Nanobody substitutions against a Hanamia caeni F5/8 type C domain-containing protein

Starting nanobody (VHH): QVKLEESGGGSVQTGGSLRLTCAASGRTFSLKIVGWFRQAPGKEREFVSGIRLSTGRKGYADSVKGRFTISRDNAKNTVDLQMNSLKPEDTAIYYCAAAENSPPLVSGDDIDYWGQGTQVTVSS

Target, possibly one domain of the full protein: MIFFFLISAGAQAQSNNAGKIQIDNFRVSEIQNKINIGWSTNSGQATNYFEVQKSVDGKNFRTIAYVLGPDPAKPGCECFGCFDKKDSKTQISYYRLKHLDFNGGIQFSEIKMFALK

This is the structural model for those sequences.
Amino acid sequence: MIFFFLISAGAQAQSNNAGKIQIDNFRVSEIQNKINIGWSTNSGQATNYFEVQKSVDGKNFRTIAYVLGPDPAKPGCECFGCFDKKDSKTQISYYRLKHLDFNGGIQFSEIKMFALK
Amino acid sequence: QVKLEESGGGSVQTGGSLRLTCAASGRTFSLKIVGWFRQAPGKEREFVSGIRLSTGRKGYADSVKGRFTISRDNAKNTVDLQMNSLKPEDTAIYYCAAAENSPPLVSGDDIDYWGQGTQVTVSS
Repeated sequence: MIFFFLISAGAQAQSNNAGKIQIDNFRVSEIQNKINIGWSTNSGQATNYFEVQKSVDGKNFRTIAYVLGPDPAKPGCECFGCFDKKDSKTQISYYRLKHLDFNGGIQFSEIKMFALK
Repeated sequence: QVKLEESGGGSVQTGGSLRLTCAASGRTFSLKIVGWFRQAPGKEREFVSGIRLSTGRKGYADSVKGRFTISRDNAKNTVDLQMNSLKPEDTAIYYCAAAENSPPLVSGDDIDYWGQGTQVTVSS
């Protein structure tokens, strides 16, 4: 009986720590009937882009936004954000950030929950 | 109120190059971000690259980084995607997308304008 090899995972386990960032003030709140998602970083120059990811079950996340850099209207602040629409049929939504650096490094934020009142 | 029109698609062999152009017309002063998305048959639309019009800050999906270059010409209201070292997996309909809000958003409610798409086919 001939058995095939286990697939060696192409893991990117050896990340370059020089590109790692700190994600601060990750907030999810309602503003003017929209879900406001905001955060800041200690170095936006290491940022290729962020993905804002959403889940309704806390397990399966999909990307709802690609955020290319800090808000240029706030110089000196590495402040990022986007909005999501409220879905009256969804009582709880979960959000996380996926940071992508210029070397293929990936970093995730904590998960924040948003619940309809 | 804004129209986006893509051009420059076509067929090319693996390793070839194409240059896509997104031309914006209408009330273009309100646009803040322009990006490229693509959709292969049977797959969901995916982000390719984006550019902030005011600063020129750029982002690239990992699958195209180093091969594709996005650029803008604010005077002509165009955004180009130079695609080099093309692979069969780059075959898709490429859509220009634009937003008046700060970040570009994938599908759903925050992409304000979409083009009609231009086909890119990369043969082996």

The starting design meets the target with its framework, CDR2 and CDR3. Framework Phe47 lies against target Tyr49 and Tyr66, while framework Tyr60 and Lys65 hydrogen-bond to target Asn48 and Phe102, respectively. In CDR2, Arg52 bonds to the target backbone at Gly69, and Arg57 does so at Gly44, Thr47 and Leu68. In CDR3, Pro103 rests on target Cys82 and Pro104 on target Tyr66.

All structures and binding effects here are computational predictions, not experimental measurements. Numbering is sequential along each chain, not by an antibody scheme. Each round alters the working design, the best nanobody up to that point.

1. What does R52L do in CDR2, where arginine hydrogen-bonds to the backbone of target Gly69?
Result: It is predicted to be harmless, with no gain, so the working design stands. Leucine only brushes target Leu68 and Gly69, the pose shifts, and binder Ile33 settles against target Leu68. That hydrophobic contact may offset the lost bond.

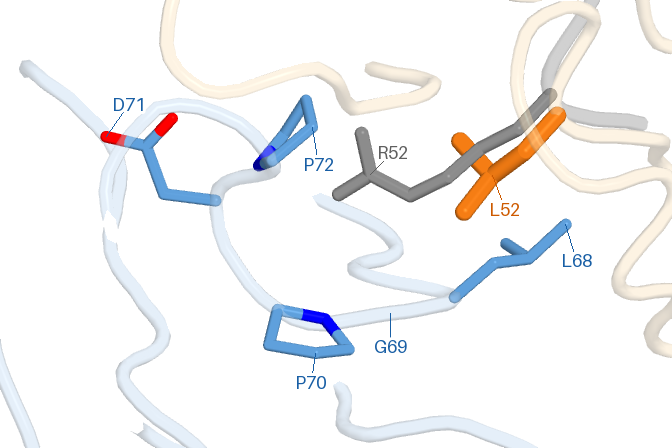
R52L beside target Leu68 to Pro72, with the old side chain gray, the new one orange and target residues blue. Dashes in these pictures mark polar contacts in a single prediction; a bond that most other predictions lack is treated as absent in the text.

2. How does G50N+P104L fare, given that CDR2 Gly50 grazes target Leu68 and CDR3 Pro104 rests on target Tyr66?
Result: The pair is predicted to be harmful and is dropped. No reliable binding arrangement emerges, so there are no new contacts to read, and neither substitution can be blamed individually.

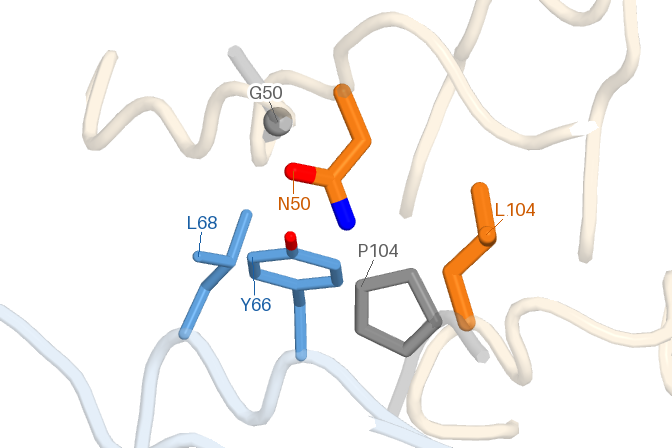
G50N+P104L with target Tyr66 and Leu68.

3. What about G50E alone, at the same glycine near target Leu68?
Result: The prediction is strongly harmful, and glycine stays. The complex is again too uncertain to interpret. Plausibly, a carboxylate beside this hydrophobic patch loses water without finding a compensating partner.

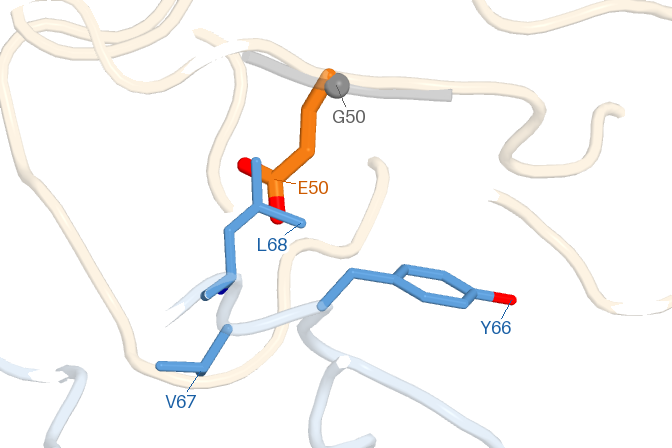
G50E laid onto the earlier design's pose, with target Tyr66, Val67 and Leu68.

4. CDR2 Ser54 makes only glancing contact with target Pro72. What follows from S54K?
Result: It is predicted to be helpful and joins the working design. Lysine itself has no lasting target contact. Binder Arg57 trades its backbone bond at target Leu68 for one at Pro70, binder Val106 meets target Ala65, and binder Pro103 leaves target Cys82. The benefit may be indirect; the contacts give no clear cause.

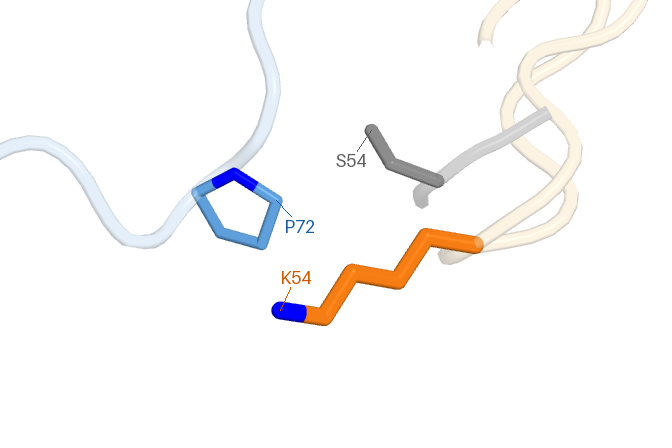
S54K with target Pro72.

5. What happens with I33L+D110S, where CDR1 Ile33 skims target Leu68 and CDR3 Asp110 skims target Phe83?
Result: Together they are predicted to be very harmful, and both are discarded. Leu33 sits more firmly on target Leu68, while Ser110 holds no contact. The backbone pairing with target Tyr66 passes from binder Leu105 to Val106, and binder Arg57 returns from target Pro70 to Leu68. The slipped CDR3 pairing may be costly, but which substitution causes it is unresolved.

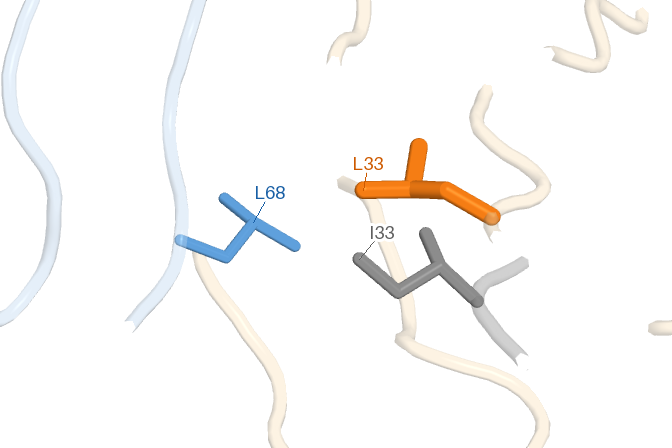
I33L with target Leu68.

6. In the working design, CDR3 Pro104 now lies against target Cys82. How does P104L do by itself?
Result: This substitution is predicted to be helpful and is kept. Leu104 takes over from binder Leu105 in pairing with the backbone of target Tyr66. Binder Val106 moves from target Ala65 to Tyr66, and binder Asp110 forms a salt bridge with target Lys85. Unlike proline, leucine has a backbone NH, which probably helps the loop pair with the target strand. This casts suspicion on G50N in round 2, although the background differs.

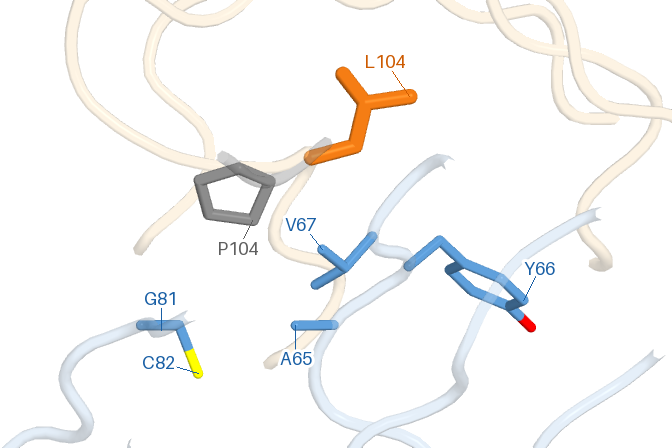
P104L with target Ala65, Tyr66, Val67, Gly81 and Cys82.

7. CDR2 Arg57 hydrogen-bonds to target Gln45 and the backbone of Thr47 and Pro70, and lies against Gly69 and Pro70. Its neighbor Lys58 lightly touches target Asn48 and Phe102. What is the effect of R57M+K58T?
Result: A strongly harmful effect is predicted, so neither is retained. Met57 only grazes target Leu68 to Pro70, Thr58 grazes target Phe102, and binder Thr55 loses target Asp71. New CDR3 contacts with target Ile64 and Lys85 evidently do not compensate. Methionine cannot reproduce arginine's hydrogen bonds, the likeliest cause, though K58T may contribute.

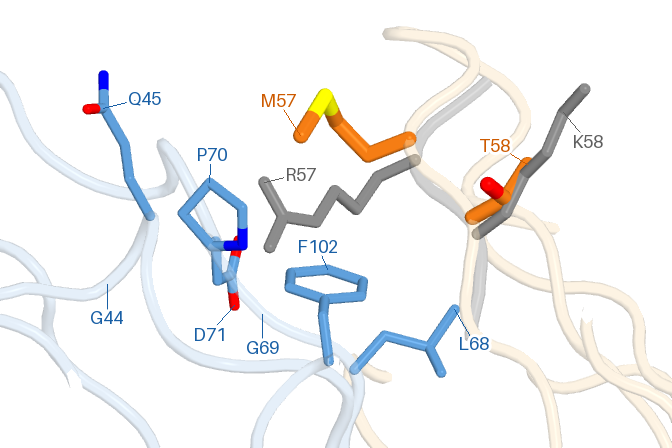
R57M+K58T with target Gly44, Gln45, Leu68 to Asp71 and Phe102.

8. How does S107F turn out, with CDR3 Ser107 sitting against target Ile64?
Result: It is predicted to be very harmful, and serine remains. Phenylalanine lies against target Tyr66 instead, while binder Val106 shifts from that tyrosine to Ala65. Binder Asp110 loses its salt bridge to target Lys85. The ring probably does not fit where serine sat and forces the loop to rearrange.

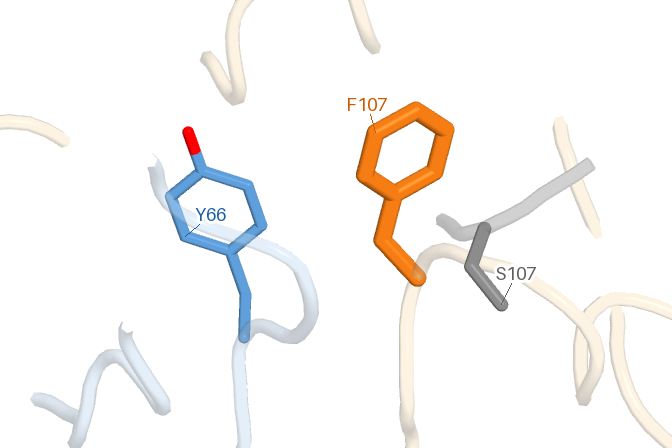
S107F with target Tyr66, the old binder laid onto the new pose.

9. CDR2 Thr55 touches and hydrogen-bonds to target Asp71, and CDR3 Pro103 is back against target Cys82. What comes of T55S+P103Y?
Result: The combination is predicted to be helpful, and both carry forward. Tyr103 keeps the Cys82 contact and adds a hydrogen bond to the backbone of target Phe83. Ser55 only brushes target Asp71 and Pro72, and binder Asp110 lets go of target Lys85. Tyrosine's mix of ring surface and hydrogen bonding is a plausible source of the gain, but it is not tested alone.

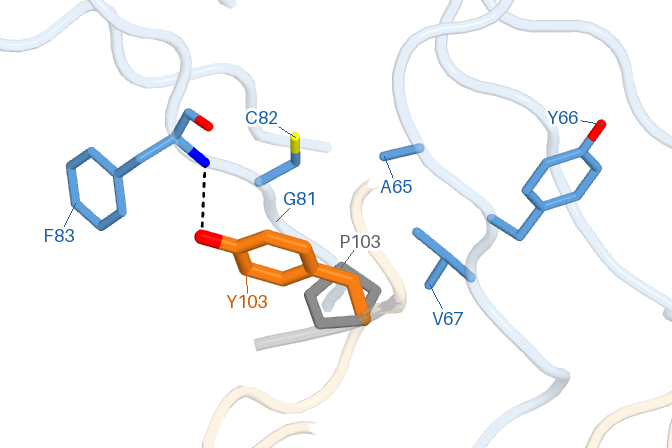
P103Y with target Ala65 to Val67 and Gly81 to Phe83.

10. What does I33V+V106A+D112Q bring? CDR1 Ile33 rests on target Leu68. CDR3 Val106 pairs with the backbone of target Ile64 and touches Ile64 and Tyr66, while CDR3 Asp112 has no regular contact.
Result: The set is predicted to be helpful and enters the working design. Val33 eases off target Leu68, Ala106 keeps its hold on target Ile64 but loses Tyr66, and Gln112 remains free of the target. The contacts do not explain the gain, and no single substitution can be credited.

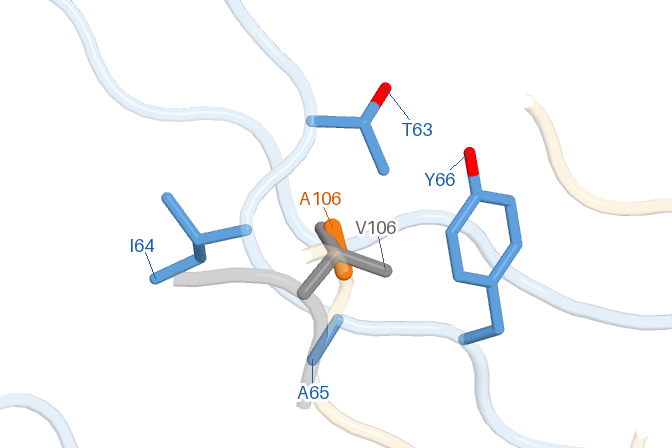
V106A with target Thr63 to Tyr66.

11. CDR2 Arg52 now bonds to the backbone of target Leu68 and Gly69 and lies against Leu68 and Asp71. What does R52K change?
Result: The prediction is harmless but no better, so arginine stays. Lysine keeps the Leu68 contact and the Gly69 bond and forms a salt bridge with target Asp71, to which binder Ser55 also bonds. These gains may simply balance the lost bond to Leu68.

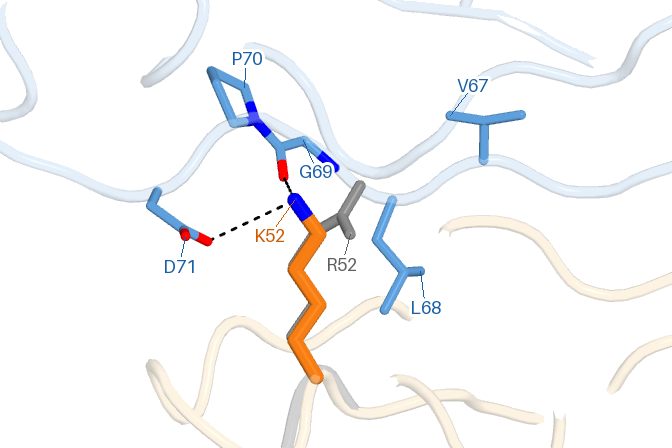
R52K with target Val67 to Asp71.

12. And R52Q, replacing that same arginine along target Leu68, Gly69 and Asp71?
Result: It is predicted to be harmless, without displacing the working design. Glutamine rests on target Gly69 and bonds to the backbone of Pro70. Binder Ser102 meets target Asp71, and binder Arg57 loses its bond to target Thr47. With leucine, lysine and glutamine all tolerated, position 52 appears not to need a charge.

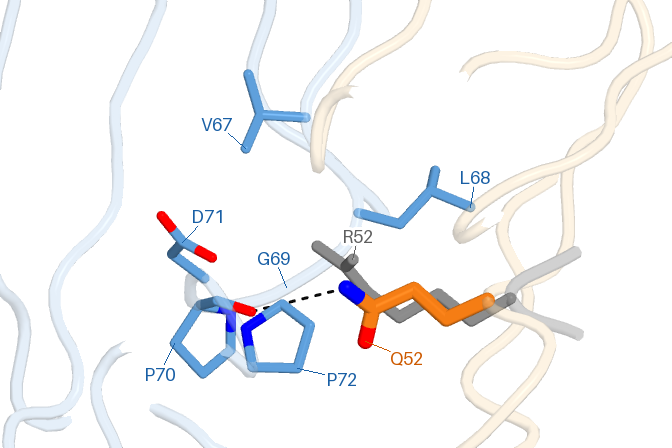
R52Q with target Val67 to Pro72.

13. CDR1 Val33 and CDR2 Gly50 both graze target Leu68, while CDR3 Tyr103 covers target Gly81 and Cys82 and bonds to Phe83. How does V33I+G50F+Y103R compare?
Result: These changes are predicted to be harmful and are set aside. Ile33 still only grazes Leu68, whereas Phe50 spreads across target Tyr49 and Tyr66 to Leu68. Arg103 keeps just Cys82, and binder Arg52 gives up its bond to target Leu68 while forming a salt bridge with Asp71. Crowding at 50 or the loss of tyrosine at 103 could be responsible.

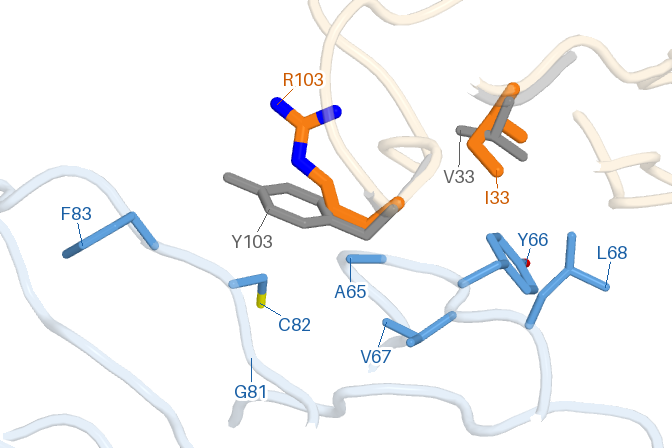
Y103R and V33I with target Ala65 to Leu68 and Gly81 to Phe83.

14. What does I111D do to a CDR3 residue that has no persistent target contact?
Result: It is predicted to be harmless, with no advantage, and is not adopted. Aspartate also stays clear of the target, which probably explains why such a different chemistry is tolerated.

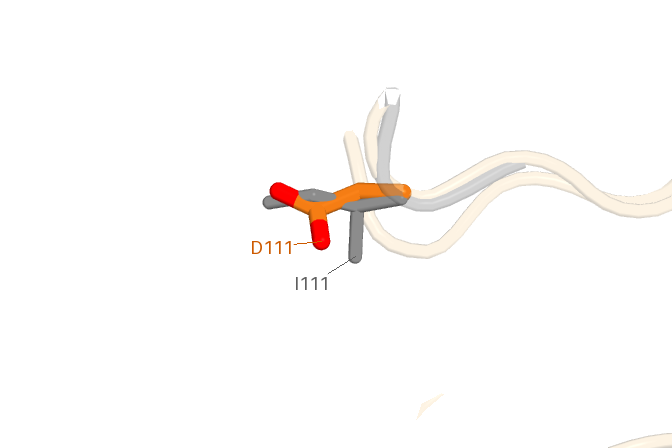
I111D, with no target residue close enough to be drawn.

15. CDR3 Ala106 touches target Ile64 and pairs with its backbone. What is the outcome of A106Y?
Result: Harmless but no improvement is the prediction, so alanine remains. Tyrosine preserves both interactions and also reaches target Tyr66. The backbone bond, shared by valine, alanine and tyrosine here, seems to matter more than side-chain size.

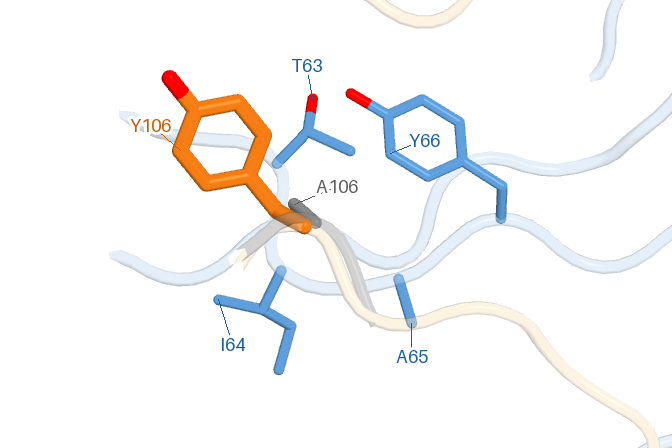
A106Y with target Thr63 to Tyr66.

16. What happens when G50Q replaces the CDR2 glycine that skims target Leu68?
Result: It is predicted to be harmless, leaving the working design unchanged. Glutamine lies against target Leu68 and bonds to the backbone of Tyr66. Binder Arg52 gains a salt bridge with target Asp71, and binder Tyr103 reaches target Val67. Since glutamine fits, the harm from similarly sized glutamate may reflect charge, although that was tested in an earlier design.

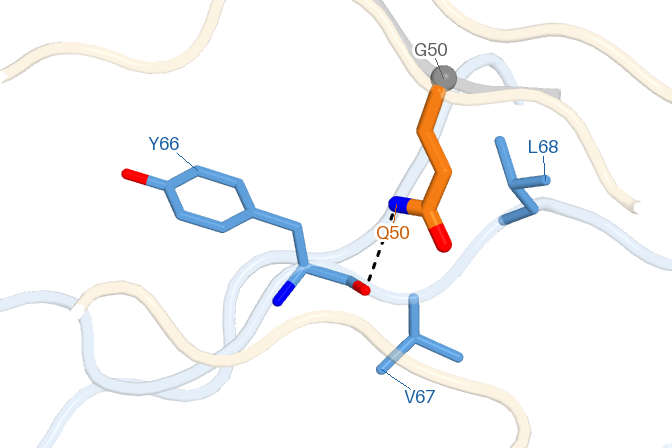
G50Q with target Tyr66, Val67 and Leu68.

The best design overall comes from round 10 and carries I33V+S54K+T55S+P103Y+P104L+V106A+D112Q. Its interface is confidently modelled, and it is predicted to bind far better than the start.

Final nanobody: QVKLEESGGGSVQTGGSLRLTCAASGRTFSLKVVGWFRQAPGKEREFVSGIRLKSGRKGYADSVKGRFTISRDNAKNTVDLQMNSLKPEDTAIYYCAAAENSYLLASGDDIQYWGQGTQVTVSS

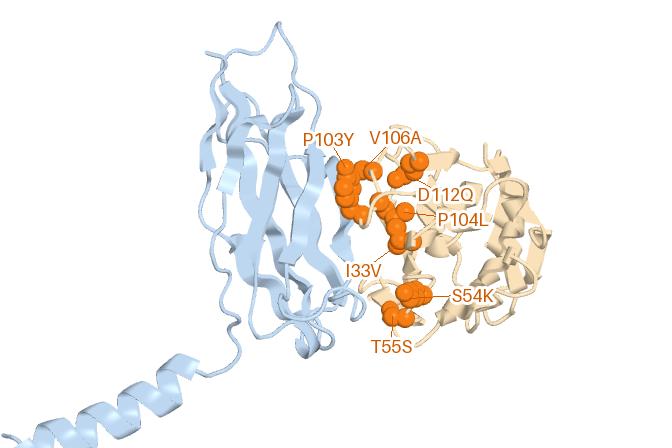
The whole final complex, with the target pale blue, the binder pale orange and side chains that differ from the start as orange spheres.

What does this target want from a binder? The predictions favor a CDR3 that pairs with the target's Ile64 to Tyr66 strand through the backbones of binder positions 104 and 106. Leucine suits 104 better than proline, while 106 accepts small or large side chains. Tyrosine appears to suit 103, covering target Gly81 and Cys82 and bonding to Phe83. In the final model, framework Phe37 and Phe47 provide aromatic contact with target Tyr66, binder Tyr60 and Lys65 hold target Asn48 and Phe102, and binder Asp110 pairs with target Lys34.

In CDR2, the predictions favor keeping Arg57, whose hydrogen-bond donors reach target Gly44, Gln45 and Thr47, and lysine over serine at 54. Position 52 is permissive, and 50 takes glycine or glutamine. They disfavor glutamate at 50 and a bulky ring at 107, with less certain warnings against asparagine or phenylalanine at 50 and the I33L+D110S pair. Extra contacts alone do not ensure better predicted binding.